Fitting a nanobody to a YbaK-domain protein

The target, a YbaK/aminoacyl-tRNA synthetase-associated domain-containing protein from Limosilactobacillus, poses a mixed chemical problem. Its site sets greasy side chains among charged ones and exposed backbone, so a binder must cover nonpolar surface without stranding polar groups. All structures and binding effects here come from computer prediction, not from experiment.

Target: MTLKFVPFNEHPEYAGKKMQDYLREHQLDSLIKIAKISPDQANGGQVAKAANIDPKKELNCLVLTGKGHGVVKYAAVLVPFQKKINTGSVLKHAMEVHRESFADLKWVTKVTDMEYGSIGPVGLPEDWKLLIDSGIKDLDEVIFGSGRVDSKMLAPVSVFDKVPNVQFVDGLAK

Starting nanobody: QVQLVETGGGLVQPGGSLRLSCTASGFTVGDYMMTWYRQAPGKQRELVAVIFSGVDQANYTDSVRGRFTISRDNTKNMVYLQMNSLKPEDTAVYYCNVIGRKSWGQGTQVTVSS

Predicted complex (target, then binder):
Amino acid sequence: MTLKFVPFNEHPEYAGKKMQDYLREHQLDSLIKIAKISPDQANGGQVAKAANIDPKKELNCLVLTGKGHGVVKYAAVLVPFQKKINTGSVLKHAMEVHRESFADLKWVTKVTDMEYGSIGPVGLPEDWKLLIDSGIKDLDEVIFGSGRVDSKMLAPVSVFDKVPNVQFVDGLAK
Amino acid sequence: QVQLVETGGGLVQPGGSLRLSCTASGFTVGDYMMTWYRQAPGKQRELVAVIFSGVDQANYTDSVRGRFTISRDNTKNMVYLQMNSLKPEDTAVYYCNVIGRKSWGQGTQVTVSS
């Protein structure tokens, strides 16, 4: 059975209350589609497959931390699910840190109000950088976490024009 | 039918090491975000390690970072948790799962005491 993404406003309850408020406040609710998923579709390209969408369009969003100029910095890093985050010099320069590590699992879910396994690029703290693999720029639509493990979002790549602190980075995915 | 069987627990002294194994059937572990949770007596089950789908990148809670390593072997369809420098507070039943899945196996008991 083919999974269908529907306009967010048809089923806003598939996302958490904080995400619903965020989308409406930032006028993203008309741009984003959402789908209810089963647990066995949560990641690994299973949503793209079930929706008959190119798996290159399904993204992972991972939260990194590091120190630069005596300050702790955070970034969300967005890459296709099929690729690794390149944690070498590219990421350090983009974050402006000396050394990066993945942010604590519990802390990430607490501060974002997102379940682990469905961290997404929309609704993050606005002082975090959103670093996006430059290959994603050429896609028409992308699938990403809704903040809930039982739903996913689909949006045109132009959604990133409406998200703060976006930077497209060459070589971020490998 | 998805099944996950945890093994490798035991009694170990503080500072010791254990390797937990998770045998999966009914799906391919490389296609999913795989996790280890633990539950100490009287406490809620907590997520301690994840390994991302499609790639072998991992993340941890800070309490185990640097001491625990999650890994997988796609040819054997297994997930591992290497636990080094064990502390009494690591005492718990450890569970392997797919992220978001609400059914749990029996787990494997890890006890760290002198």

Numbering runs sequentially along each chain, not by an antibody scheme. Each step swaps binder residues in the working design, the best so far.

Step 1. Tyr32, in CDR1, rests against the target's Asp40 and Gln46. Does swapping tyrosine 32 to glycine bring stronger predicted binding than the starting design's?

Result: Yes, predicted binding strengthens, and the swap stays. Gly32 only grazes the target's Asn43, but the binder's Ile99 leaves Tyr116, meets Val149 and forms a backbone hydrogen bond to Asn43. Removing the ring may let the loops settle differently.

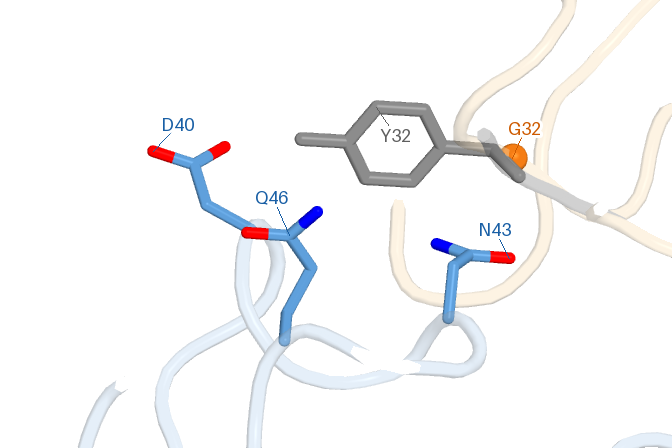
Tyrosine 32 to glycine near target Asp40, Asn43 and Gln46, with the old side chain gray, the new orange and target residues blue. Each close-up shows one of several predicted models, with close polar atoms joined by dashes; the discussion ignores those that don't recur across predictions.

Step 2. Gly32 grazes the target's Asn43, while Val50 in CDR2 lies against its Leu105 and Tyr116. Glycine 32 to proline with valine 50 to alanine: gain, loss or wash?

Result: A large predicted loss. Pro32 presses on Asn43, Ala50 no longer reaches Leu105, and the binder's Ile99 loses its hydrogen bond. A stiffer loop or thinner nonpolar packing could be responsible.

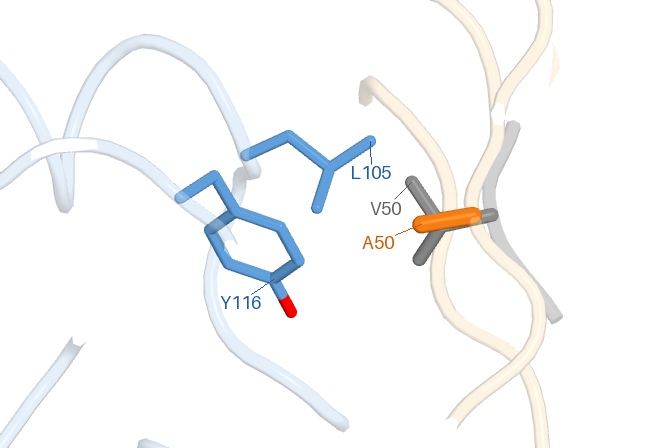
Valine 50 to alanine beside target Leu105 and Tyr116.

Step 3. Met33, in CDR1, touches the target's Gly117 and hydrogen-bonds through its backbone to Asn43. Does methionine 33 to tryptophan undermine what the working design does well?

Result: No, it builds on it in the prediction and is kept. Trp33 retains both contacts and adds the target's Asn60, Leu62 and Tyr116. The broad ring probably fills spare room, outweighing a lost salt bridge between binder Glu46 and target Lys106.

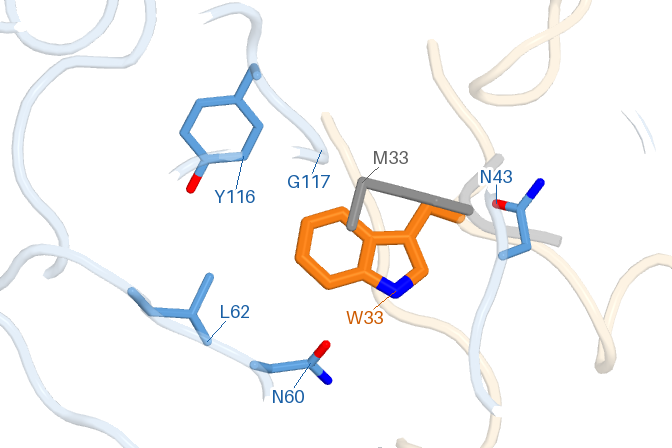
Methionine 33 to tryptophan among target Asn43, Asn60, Leu62, Tyr116 and Gly117.

Step 4. Asn59, in CDR2, nestles against the target's Phe102 and Leu105, hydrogen-bonding to Tyr116 and the Ala103 backbone. Would asparagine 59 to histidine make a stronger or weaker candidate?

Result: Far weaker, the prediction suggests, with no reliable placement on the target. A bulkier ring probably cannot reproduce the amide's hydrogen-bond geometry.

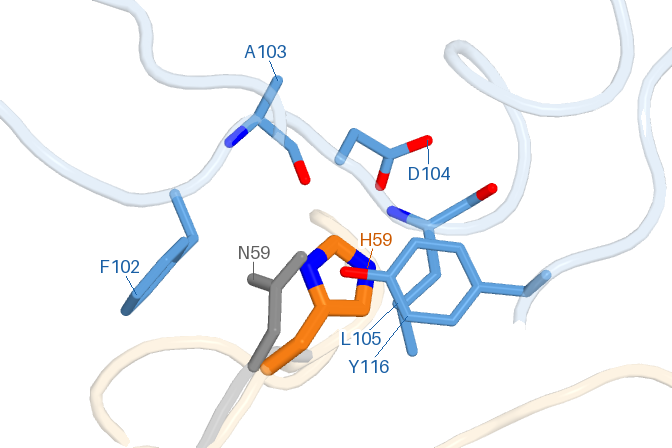
Asparagine 59 to histidine, overlaid on the earlier pose, near target Phe102, Ala103, Leu105 and Tyr116.

Step 5. Gly100, in CDR3, just brushes the target's helical Pro39 and Ala42. Does glycine 100 to tyrosine strengthen binding?

Result: No, predicted binding weakens sharply, and the arrangement of the complex becomes uncertain. There may be little room for a side chain, or the loop may need glycine's flexibility.

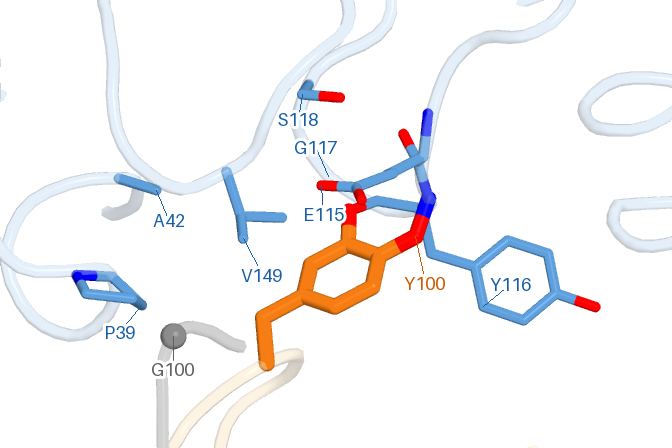
Glycine 100 to tyrosine near target Pro39, Ala42, Tyr116 and Val149.

Step 6. In CDR2, Phe52 leans on the target's Leu62 and Phe102, and Gly54 has no lasting contact. Is phenylalanine 52 to lysine with glycine 54 to isoleucine a gain, a loss or a wash?

Result: A predicted gain, and both swaps carry forward. Lys52 hydrogen-bonds to the target's Asn60 and the backbone of Phe81 and Lys83, and both new residues touch Phe81. Lysine's amine plausibly suits these backbone carbonyls while isoleucine adds nonpolar cover, but neither swap can be credited alone.

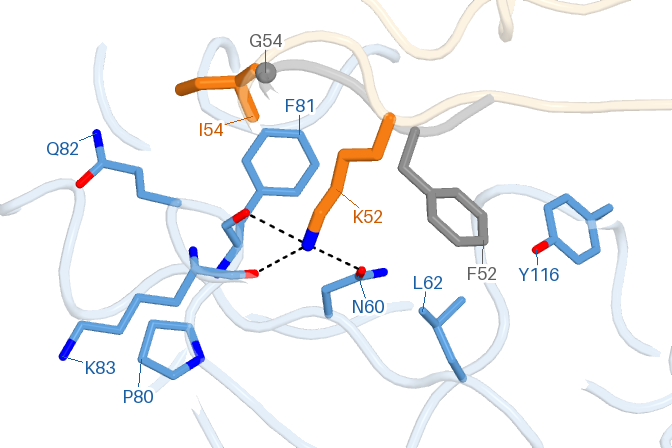
Phenylalanine 52 to lysine and glycine 54 to isoleucine near target Asn60, Leu62, Phe81 and Lys83.

Step 7. Phe27 and Gly30, in CDR1, make no steady contact with the target. Does phenylalanine 27 to methionine with glycine 30 to arginine undermine the working design?

Result: No, predicted binding improves, and both are kept. Neither new residue engages the target, so the effect is probably indirect, perhaps through loop shape. The binder's Asp31 gains a backbone-to-backbone hydrogen bond with the target's Gly44, which Ile54 now touches. The binder's Lys52 meets Leu62 but loses its packing against Phe81 and its bond to Lys83.

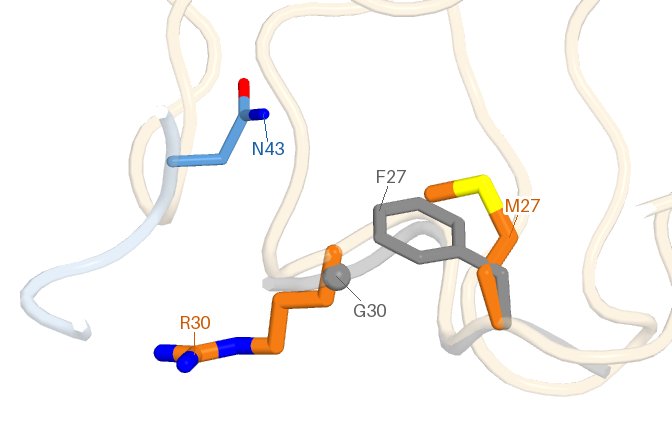
Phenylalanine 27 to methionine and glycine 30 to arginine, with target Asn43.

Step 8. Asp31 holds that bond to the target's Gly44, and Gly100 skims Pro39 and Ala42. Would aspartate 31 to asparagine with glycine 100 to glutamate be a stronger or weaker candidate?

Result: Much weaker, it seems, with no dependable pose predicted. Asparagine could make the same backbone bond, so suspicion falls on replacing Gly100, though the pairing leaves this unproven.

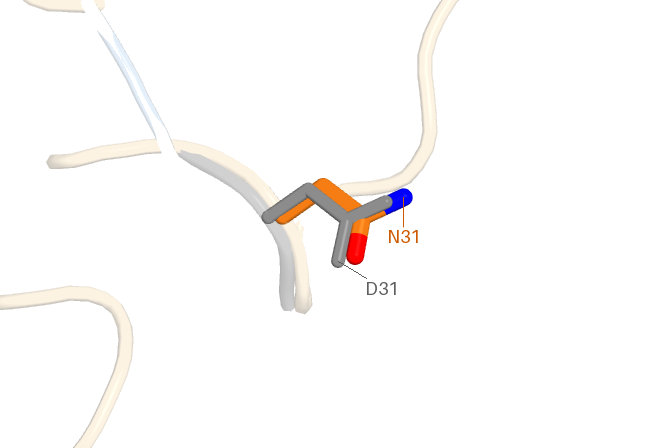
Aspartate 31 to asparagine, overlaid on the earlier pose, with no target residue close enough to draw.

Step 9. Trp33 spans the target's Asn43, Asn60, Leu62, Tyr116 and Gly117, while Ile99 in CDR3 bonds to Asn43 and touches Val149. Does tryptophan 33 to tyrosine with isoleucine 99 to threonine give stronger binding?

Result: No, predicted binding weakens. Tyr33 touches only the target's Phe81 and Tyr116, Thr99 only Gly117, and both backbone bonds to Asn43 disappear. The smaller side chains probably fill this region less well, though their shares cannot be separated.

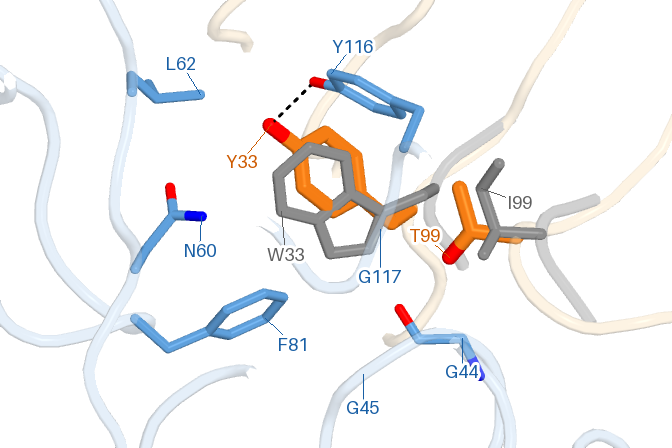
Tryptophan 33 to tyrosine and isoleucine 99 to threonine near target Asn60, Leu62, Phe81, Tyr116 and Gly117.

Step 10. Asn59 bonds to the target's Ala103 and Tyr116, and Gly100 lies lightly against Pro39 and Ala42. Asparagine 59 to aspartate with glycine 100 to glutamine: gain, loss or wash?

Result: A heavy predicted loss, without a trustworthy pose. One swap removes a hydrogen-bond donor and the other adds bulk beside the target's helix, and either might suffice.

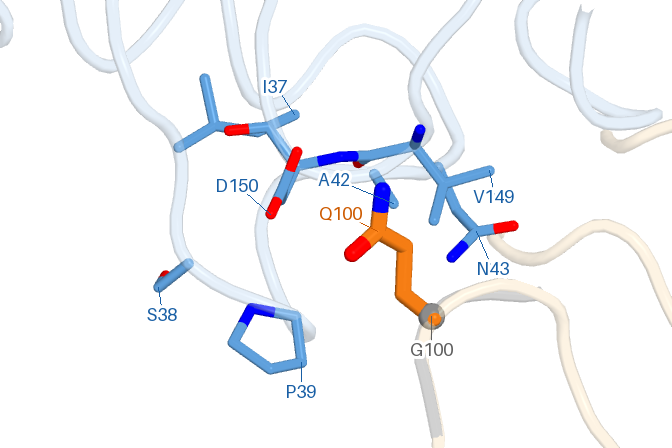
Glycine 100 to glutamine, overlaid on the earlier pose, near target Pro39, Ala42, Asn43 and Val149.

Step 11. Besides making those bonds, Asn59 sits against the target's Phe102 and Leu105. Does asparagine 59 to aspartate alone undermine the working design?

Result: Yes, severely, in the prediction. Asp59 keeps the packing but loses both hydrogen bonds. Aspartate has nearly the same shape, yet cannot donate to a backbone carbonyl and puts charge beside greasy residues. Together with the histidine outcome, this suggests that both the amide's size and its chemistry matter.

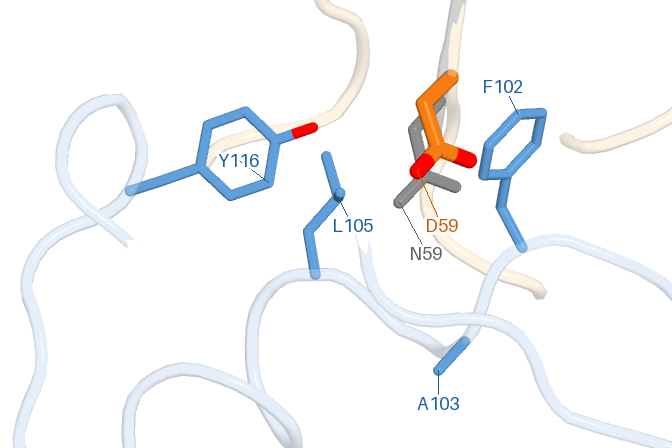
Asparagine 59 to aspartate among target Phe102, Ala103, Leu105 and Tyr116.

Step 12. Lys52 bonds to the target's Asn60 and Phe81 backbone and touches Leu62, while Ile54 covers Gly44 and Phe81. Would lysine 52 to leucine with isoleucine 54 to glycine make a stronger or weaker candidate?

Result: Far weaker by prediction, with no convincing placement. Earlier designs tolerated Gly54, which casts suspicion on leucine: it offers neither lysine's hydrogen bonds nor phenylalanine's broad face. The swaps may also compound each other.

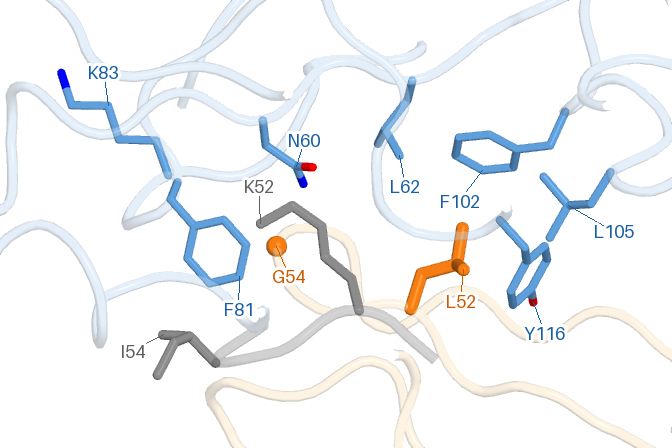
Lysine 52 to leucine and isoleucine 54 to glycine near target Asn60, Leu62, Phe81 and Phe102.

Step 13. Asp31 pairs its backbone with the target's Gly44, and Ala58 in CDR2 scarcely reaches Phe102. Does aspartate 31 to tyrosine with alanine 58 to leucine strengthen binding?

Result: No, predicted binding falls steeply, and the pose is unresolved. Both swaps add bulk, but the contacts do not reveal the cause.

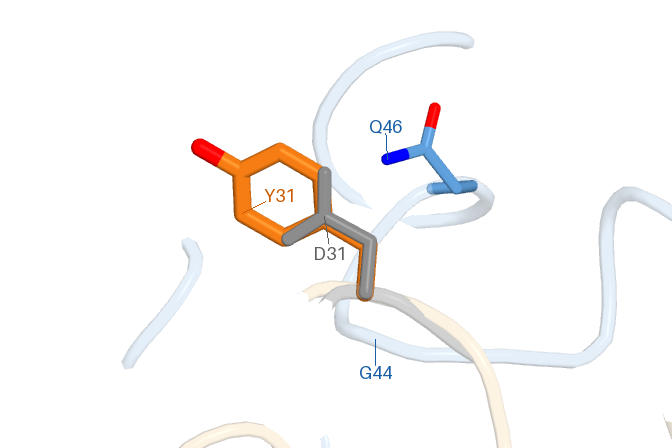
Aspartate 31 to tyrosine near target Gly44 and Gln46.

Step 14. Ile54 lies against the target's Gly44 and Phe81. Is isoleucine 54 to glutamine a gain, a loss or a wash?

Result: A predicted wash, so Ile54 stays. Gln54 keeps Phe81 and trades Gly44 for the target's Gln82, while the binder's Asp31 loses its backbone bond. The position apparently accepts polar as well as greasy side chains.

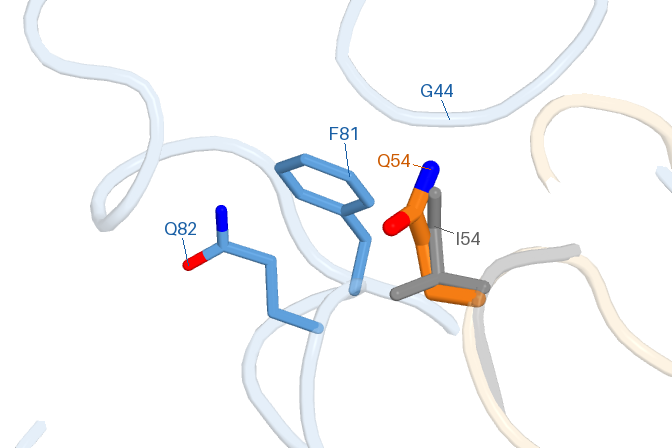
Isoleucine 54 to glutamine beside target Gly44, Phe81 and Gln82.

Step 15. Gly32 grazes the target's Asn43, and Lys52 bonds to Asn60 and Phe81. Does glycine 32 to serine with lysine 52 to arginine undermine the working design?

Result: No, it keeps pace in the prediction, though neither swap is adopted. Ser32 rests on Asn43, and Arg52 preserves lysine's contacts while adding a bond to the target's Lys83 backbone. Each probably conserves what matters: smallness at 32 and a long, positive donor at 52.

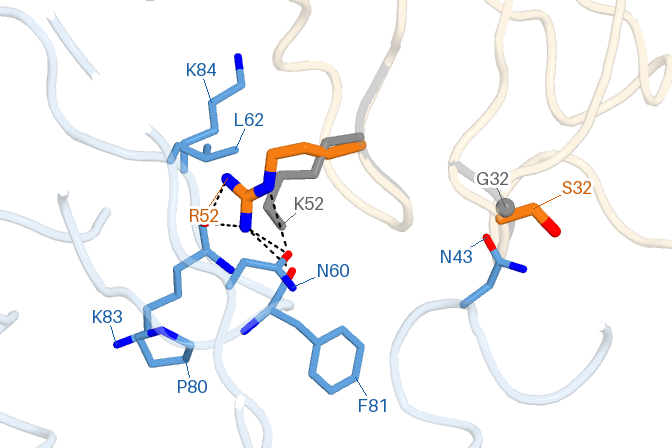
Lysine 52 to arginine and glycine 32 to serine near target Asn43, Asn60, Phe81 and Lys83.

The best design overall comes from step 7 and carries Met27, Arg30, Gly32, Trp33, Lys52 and Ile54. Its interface is modelled with confidence, and it is predicted to bind far better than the start.

Final nanobody: QVQLVETGGGLVQPGGSLRLSCTASGMTVRDGWMTWYRQAPGKQRELVAVIKSIVDQANYTDSVRGRFTISRDNTKNMVYLQMNSLKPEDTAVYYCNVIGRKSWGQGTQVTVSS

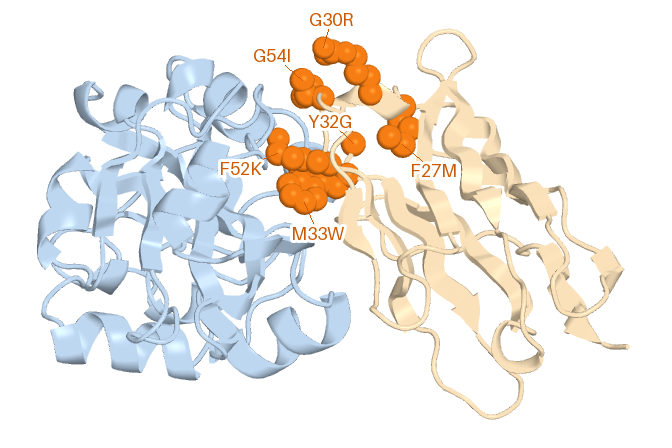
The final complex, with the target pale blue, the binder pale orange and side chains that differ from the start as orange spheres.

The predictions favor a binder with tryptophan at 33, spread across the target's Asn60, Leu62 and Tyr116, and asparagine at 59, bonding to Ala103 and Tyr116. They favor lysine or arginine at 52 for the target's Asn60 and Phe81 backbone, a small residue at 32 and glycine at 100. Position 54 accepts isoleucine or glutamine.

The favored design also keeps nonpolar Leu47 and Val50 against the target's Leu105 and Tyr116, and Ile99 against Val149. Its Gln57 and framework Arg65 bond to target backbone, though neither is varied here. The clearest things to avoid are histidine or aspartate at 59 and bulk at 100. Proline at 32, leucine at 52 and smaller residues at 33, 50 or 99 are also suspect, with the caution that these losses come from paired swaps.